Side-chain swaps in a minibinder against a thioredoxin domain-containing protein

The target was a thioredoxin domain-containing protein from Pseudomonadota.

Target sequence: MPGHPADDGAKQTDPVRAEFMVICLCAEWCGVCRDYASGFRSLAGQFTAAGFHWLDIEVHADYLGDLDVENFPTLLIKRGEKVLFYGTMPPAPAHLKRTLEAFAQQTGEESREYALSSVERRCWQDDMDLRRLGCDDRGRIVGQAPDVG

Starting binder sequence: MRRRRRGGMSEEEAEEFVRLLRRLREESGNPSEVDDEELEELAEEFAAMEDPEERRAYYRRLGRLLEERGLDPSKFFRKLRRELRRRRRR

Backbone model:
């Protein structure tokens, strides 16, 4: 692995795997969402250490609490307990890919600092619905509602 | 009329579904018509579904139906989602 600076003071391959969760909040009635799905699945194959989850906001509305998704696709990216991104992305998977690559370059400490570095990002950390929306140890979406069976 | 409290929609939720569709129809400037009988049939179908995959397919079909009739599915589903969340909290 040629990449000297990453080994000098930071974890070179800080795992995207166990710590990252990527949830796409979408809906079947939305054509943009239907068109986005295949690219999202392809990215899951490229970032195998991260948990990729597709959540239909109508079918799984009970898990969203008071989250109000108005635009699509909406992405939630978490590392451990920290929300690194919550919002609408352009519907080209390349945008998500670049975002994930940028986050994967961070150490865990850098991600924690990033999560607190703006008013908006700090508000995400205090949003109970974003904090509760996650995966259990088996990769199932969890939230305020019962797990999807 | 089937009424479901455990795996599907409650009677109250089905009534809200119909009310929201009627409001959407009234707010549309198009002559497109989903008449009252059709609305009731859509609501009965909606209320009976418990299977997530079946419900997902229904939402896709309903979205297309609304578009074909000149109605805005994003406006409808946003309102429905908000109302269902409120009622399920009570």
């Amino acid at each position: 692995m040629p990449g000297h600076p990453a080994d000098d003071g930071a974890k070179q391959t800080d795992p995207v795997r166990a710590e990252f969760m990527v949830i796409c909040l979408c809906a079947e009635w939305c054509g943009v969402c239907r068109d986005y799905a295949s690219g999202f699945r392809s990215l899951a194959g490229q970032f195998t250490a991260a948990g990729f989850h597709w959540l239909d906001i109508e079918v799984h509305a009970d898990y969203l609490g008071d989250l109000d998704v108005e635009n699509f696709p909406t992405l939630l990216i978490k590392r451990g307990e920290k929300v690194l991104f919550y919002g609408t992305m352009p519907p080209a998977p390349a945008h998500l890919k670049r975002t994930l690559e940028a986050f994967a370059q961070q150490t865990g400490e850098e991600s924690r600092e990033y999560a607190l570095s703006s008013v908006e990002r700090r508000c995400w950390q205090d949003d109970m619905d974003l904090r509760r929306l996650g995966c259990d140890d088996r990769g199932r979406i969890v939230g305020q509602a019962p797990d999807v069976g | 009329m089937r009424r479901r409290r455990r795996g599907g929609m409650s009677e109250e939720e089905a009534e809200e579904f119909v009310r929201l569709l009627r409001r959407l129809r009234e707010e549309s400037g198009n002559p497109s018509e989903v008449d009252d009988e059709e609305l009731e049939e859509l609501a009965e179908e909606f209320a009976a579904m418990e299977d997530p995959e079946e419900r997902r397919a229904y939402y896709r079909r309903l979205g297309r139906l609304l578009e074909e009739r000149g109605l805005d599915p994003s406006k409808f589903f946003r309102k429905l989602r908000r109302e269902l969340r409120r009622r399920r909290r009570r």

All structures and binding changes were predicted by computer, not measured in the lab.

The first mutant changed Y to L at position 59 and R to M at 60 in helix 3, and R to M at 85 in helix 4. Bearing these swaps, the binder was predicted to bind less strongly than the starting design, which remained the reference. Y59 had rested on target E58 and V59, R60 had formed a salt bridge with target E28, and R85 had hydrogen-bonded to the backbone of target L67. The mutant could not be placed reliably, but methionine cannot replace arginine's charge.

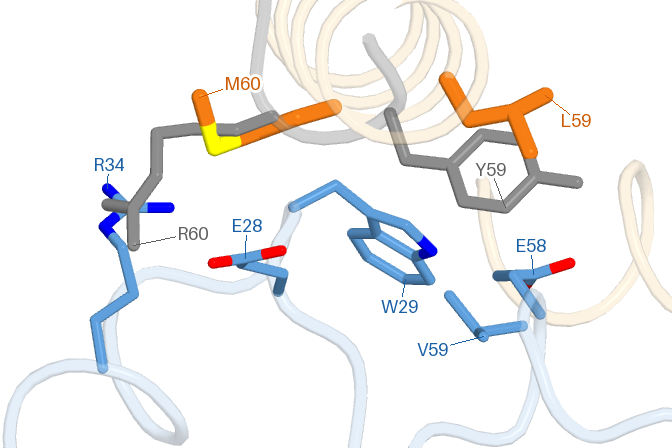
R60M and Y59L, with old side chains gray, new ones orange, and target E28, W29, R34, E58 and V59 blue. Only one of the repeated predictions is pictured each time, with dashes for its possible hydrogen bonds; a bond that most other predictions lack is treated as absent in the text.

Next, helix 4 took P to Q at position 73, S to H at 74 and R to K at 85. Here the swaps raised predicted binding, and the mutant became the reference. Q73 kept proline's contact with target W29 and added a hydrogen bond to its backbone, while the larger H74 reached target F72 as well as W29. K85 traded the backbone bond to target L67 for one to G65 and paired with target D66. Any of these could have helped.

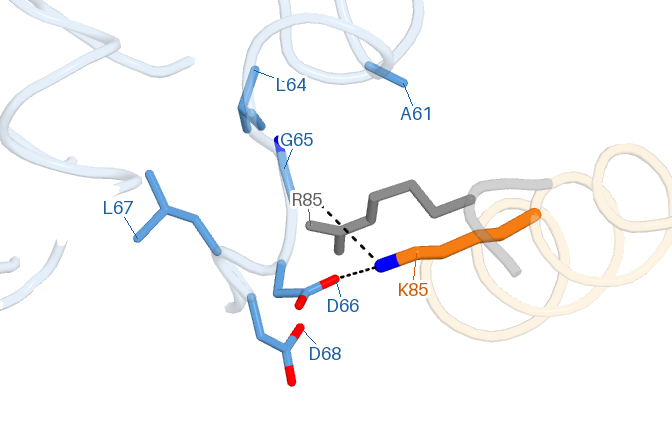
R85K beside target G65, D66, L67 and D68.

Against this reference, R to P at position 56, Y to V at 59 and H to M at 74 lost on predicted binding. In helix 3, P56 kept target V59 but let go of E28, and the new valine touched target W29 and E58 instead of E58 and V59. M74 retained histidine's partners. Losing a positive charge near target E28 may have mattered, as may the poor helix-forming tendency of proline and valine.

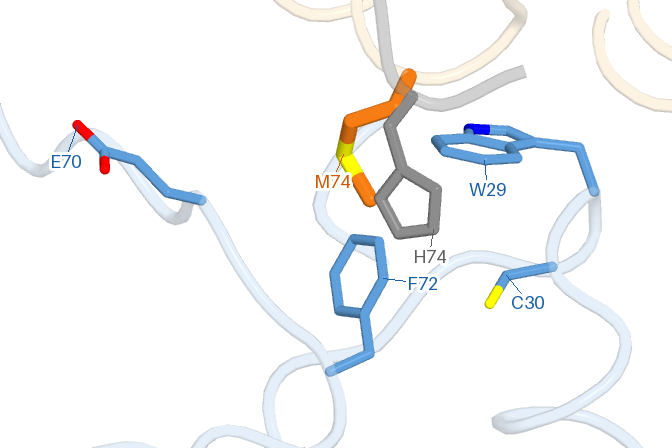
H74M with target W29, C30, E70 and F72.

After F to Y at position 77, R to W at 81 and R to K at 88, all in helix 4, the binder was expected to bind far more loosely. F77 had lain against target W29, and R88 had paired with target D62. R81 had touched target I57, bridged to E58 and bonded to the V69 backbone. No dependable complex emerged, though tryptophan could not have kept the salt bridge.

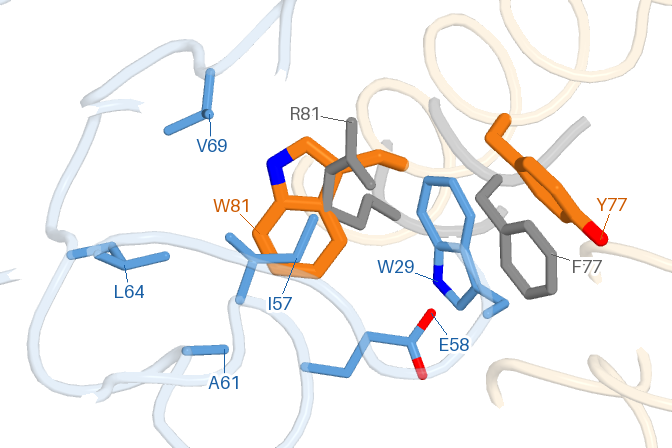
R81W and F77Y near target W29, I57, E58 and V69.

G to M at position 63 and H to T at 74 were examined next. Predicted binding was greatly diminished. G63, in helix 3, had only grazed target W29, while H74 had spanned target W29 and F72. The new arrangement was uncertain, but methionine may have crowded the tryptophan, and threonine offers less reach than histidine.

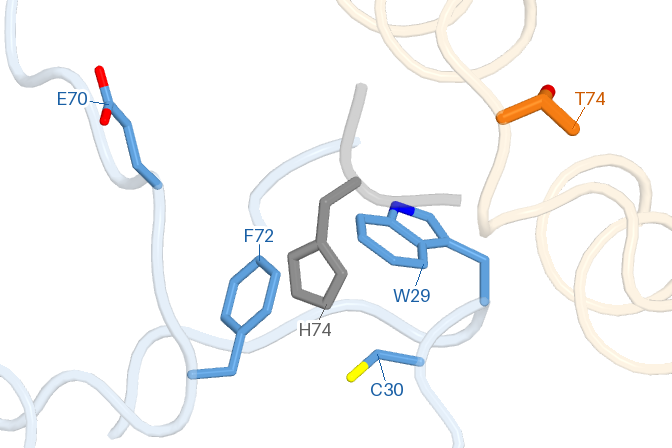
H74T laid onto the reference pose, with target W29 and F72.

The prediction for Y to K at position 59 with F to W at 77 was a large loss of affinity. Y59 had covered target E58 and V59, and F77 had met target W29. With no trustworthy pose, one can only infer that a flexible lysine replaced the tyrosine ring poorly, or that tryptophan was too bulky.

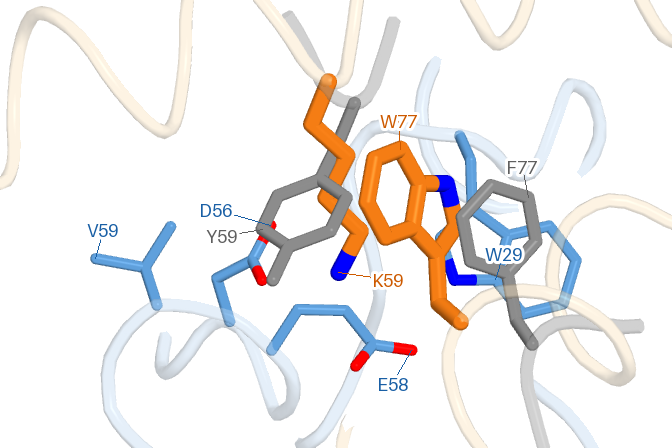
Y59K and F77W laid onto the reference pose, with target W29, E58 and V59.

Bearing Y to K at position 59 again, now with R to L at 81, the binder was predicted to bind far less strongly. Its placement was unresolved. Besides giving up the ring against target E58 and V59, it lacked the arginine that had paired with target E58. Both lysine mutants fared badly, but neither isolated that swap.

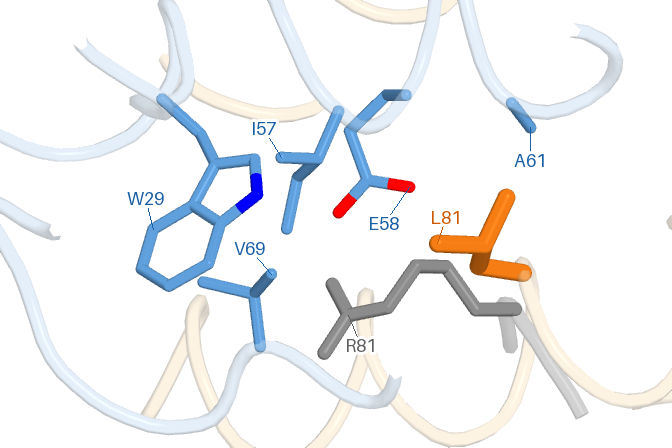
R81L laid onto the reference pose, with target I57, E58 and V69.

Helix 3 then took G to D at position 63 and E to S at 67. Here the swaps sharply lowered predicted binding. G63 had only brushed target W29, and E67 target R34, so the old contacts hardly explained the loss, and the new ones were uncertain. As with methionine, there may have been little room for a side chain at 63.

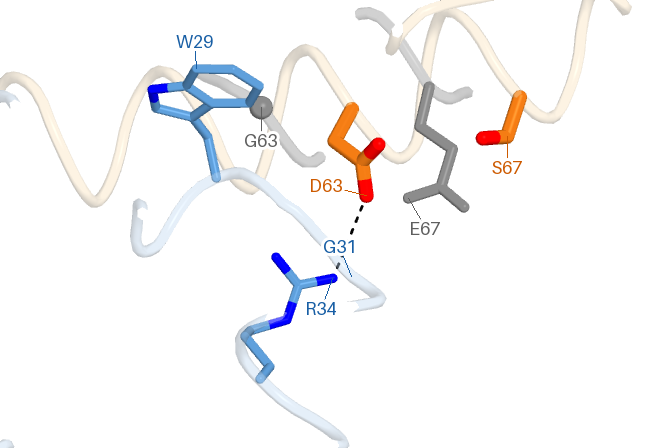
G63D and E67S beside target W29, G31 and R34.

Against the reference, S to T at position 10, L to E at 20 and Q back to P at 73 lost on computed binding. S10 and L20, in helix 1, had made no lasting target contact, and the mutant had no clear pose. Proline could not donate glutamine's hydrogen bond to target W29, and a charge in place of L20 may have disturbed the binder's fold.

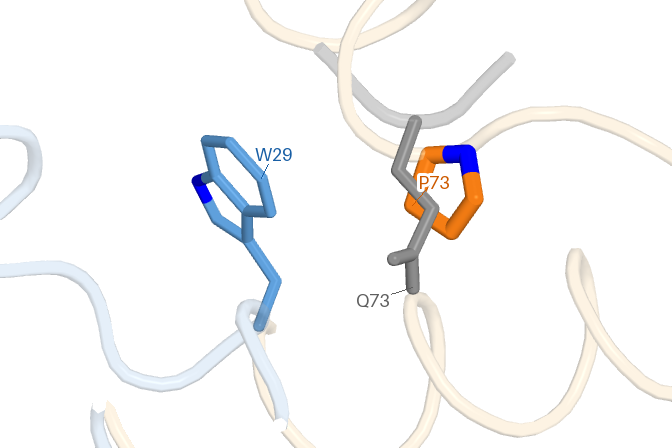
Q73P next to target W29.

After R to K at both positions 55 and 56 in helix 3, the binder was expected to bind tighter, and it became the reference. K55 lightly touched target V59, where arginine had made no steady contact. K56 stayed against target E28 but left V59. Charge was preserved, and these small shifts did not clearly explain the gain.

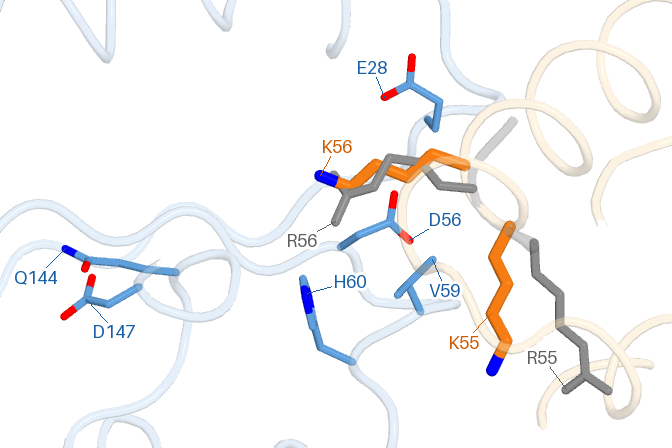
R56K and R55K with target E28, D56, V59 and H60.

The next mutant combined Y to H at position 59, R to Q at 60 and Q to I at 73. Modelled binding was greatly diminished. Y59 had lain across target W29, E58 and V59, R60 against target E28 and R34, and Q73 against target W29. No pose was convincing, but as in the first mutant, a smaller residue at 59 came with a neutral one at 60, unable to form the salt bridge to target E28.

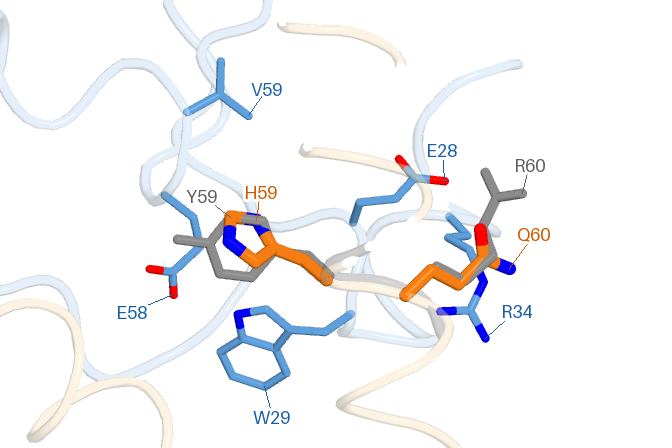
R60Q and Y59H among target E28, W29, R34, E58 and V59.

For M to I at position 49 with L to K at 84, the prediction was higher affinity, and both swaps were carried forward. Loop position 49 had no persistent target contact either way. K84, in helix 4, just reached target E58, so its charge may have suited that acidic patch. Elsewhere, K56 gained target D56 and R88 bonded to the backbone of target G65, while H74 lost target F72, apparently a dispensable contact.

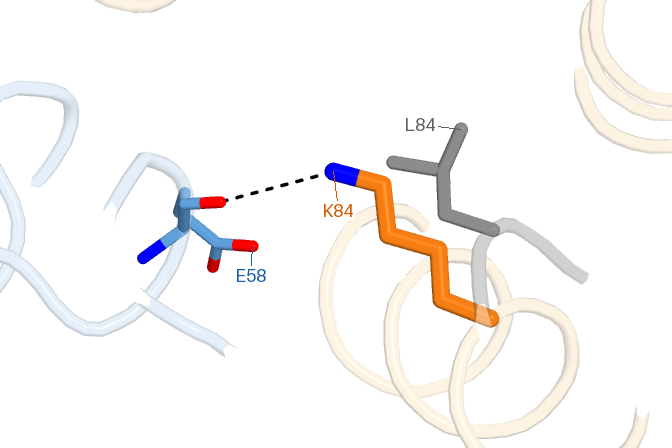
L84K near target E58.

Bearing P to L at position 52, F to L at 77 and R to S at 88, the binder was predicted to bind far less strongly. L52, in helix 3, sat more fully on target V59 than proline had. However, L77 kept target W29 without reaching E58, and S88 gave up a salt bridge to target D66 and the backbone bond to G65. Either loss could have outweighed the added packing.

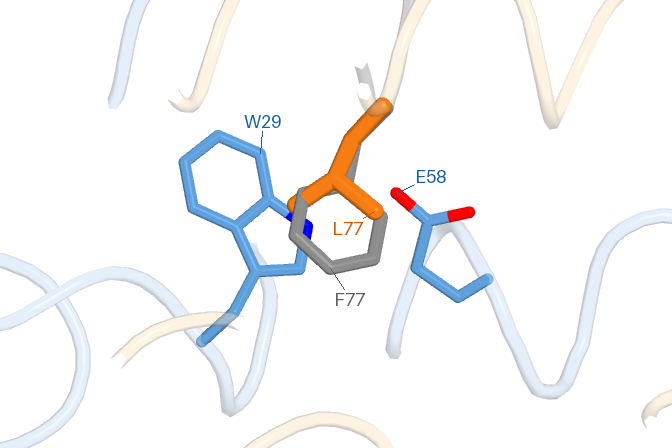
F77L with target W29 and E58.

Then came E to A at loop position 33, L to M at 66 in helix 3 and K to R at 79 in helix 4. Here the swaps raised predicted binding, giving a new reference. None of these positions steadily touched the target, before or after. A close approach of like charges between R60 and target R34 disappeared, but so did the bond from R88 to target G65. The effect was presumably indirect.

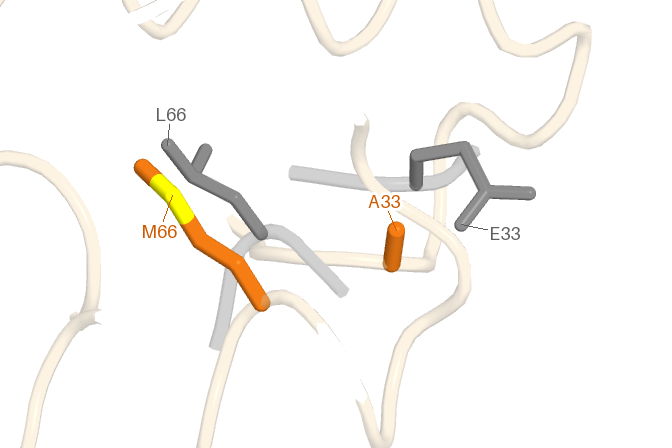
E33A and L66M, with no target residue close enough to draw.

Against that reference, E to P at position 11 with A back to E at 33 lost on predicted binding. Neither position engaged the target, and R82 even gained a salt bridge to target E70, so contacts did not account for the result. Proline may have unsettled helix 1, or the reversal may have undone a benefit of alanine.

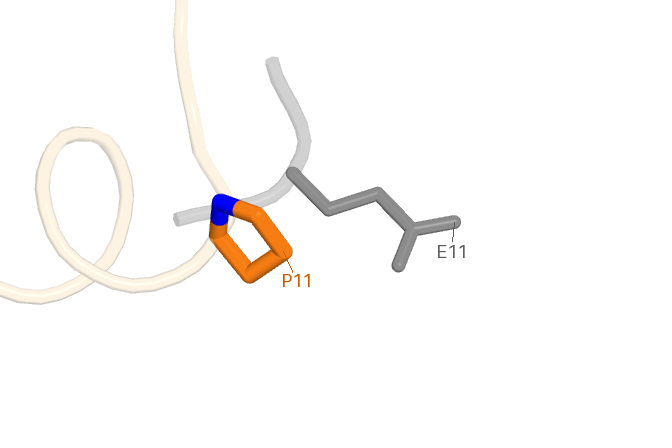
E11P, with no target residue near enough to show.

After R to Y at position 64, E to A at 67 and R to N at 81, the binder was expected to bind more loosely. In helix 3, Y64 replaced a like-charge encounter with target R34 by a hydrogen bond, and A67 lost a faint touch there. N81 hydrogen-bonded to target E58 but lacked arginine's salt bridge and its packing against target I57 and E58. That loss plausibly outweighed the gains, which included new polar contacts from K85, R88 and R89.

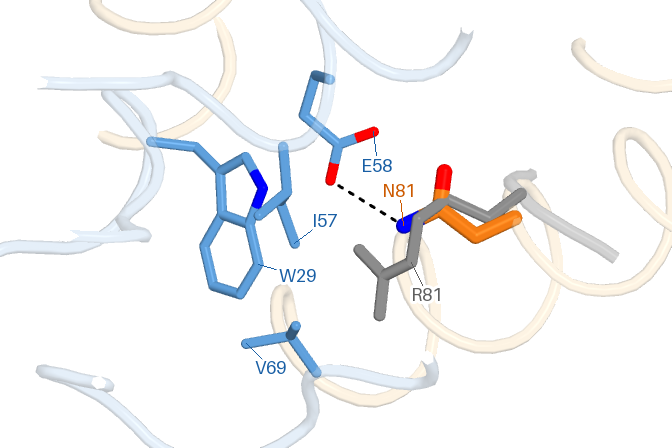
R81N with target W29, I57, E58 and V69.

P to I at position 52, R to Y at 60 and K to Q at 85 were examined together. Predicted binding was diminished. I52 settled onto target V59, and Q85 bonded to the backbone of target G65, where lysine had only skimmed L67. Y60 kept target R34 but abandoned E28, again suggesting that this salt bridge mattered.

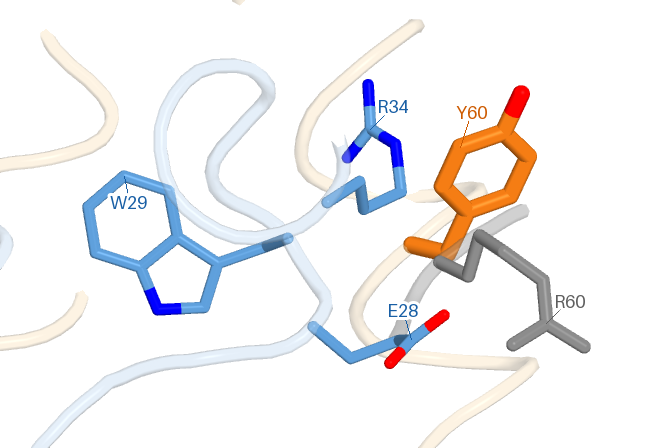
R60Y beside target E28, W29 and R34.

For K to N at position 56, R to A at 60 and K to I at 85, the prediction was much lower affinity. N56 still touched target E28 and V59 and hydrogen-bonded to target D56. A60 touched target E28 without a salt bridge, and I85 had no lasting contact. Y59 gained target W29, but it and K55 lost target V59, and R81 lost target I57. Stripping positive charge from around target E28 was a plausible cause.

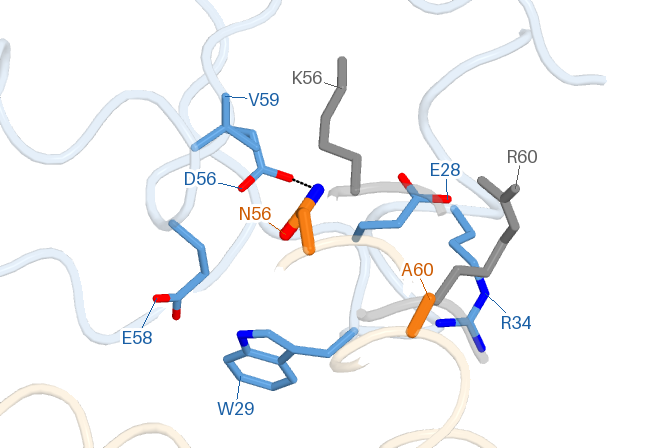
K56N and R60A with target E28, R34, D56 and V59.

The best design overall was the reference completed by the swaps at 33, 66 and 79, and it was predicted to bind far better than the start. It carried A33, I49, K55, K56, M66, Q73, H74, R79, K84 and K85.

Final binder sequence: MRRRRRGGMSEEEAEEFVRLLRRLREESGNPSAVDDEELEELAEEFAAIEDPEEKKAYYRRLGRLMEERGLDQHKFFRRLRREKKRRRRR

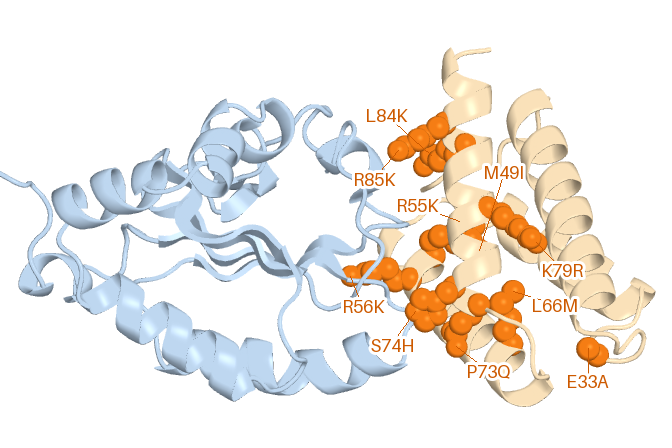
The final complex, with the target pale blue, the binder pale orange and side chains that differ from the start as orange spheres.

The predictions favored a binder whose helices 3 and 4 brought positive charges to the target's acidic loop residues and rings to its exposed nonpolar ones. That meant arginine at 60 for target E28, arginine at 81 for target I57 and E58, and lysines at 55 and 56 by target V59, with K56 also reaching target E28 and D56. Tyrosine at 59 covered target E58 and V59, while glutamine at 73, histidine at 74 and phenylalanine at 77 gathered around target W29. R64 lay against target R34 despite their like charges.

The predictions disfavored mutants that neutralized 60 or 81, replaced Y59 or F77, added a side chain at G63, or put proline into a helix. Extra packing at 52 and new polar contacts late in helix 4 did not rescue such mutants. Because swaps always came in groups, each preference is an inference, best supported where different mutants agreed, as they did for keeping Y59, R60, F77 and R81.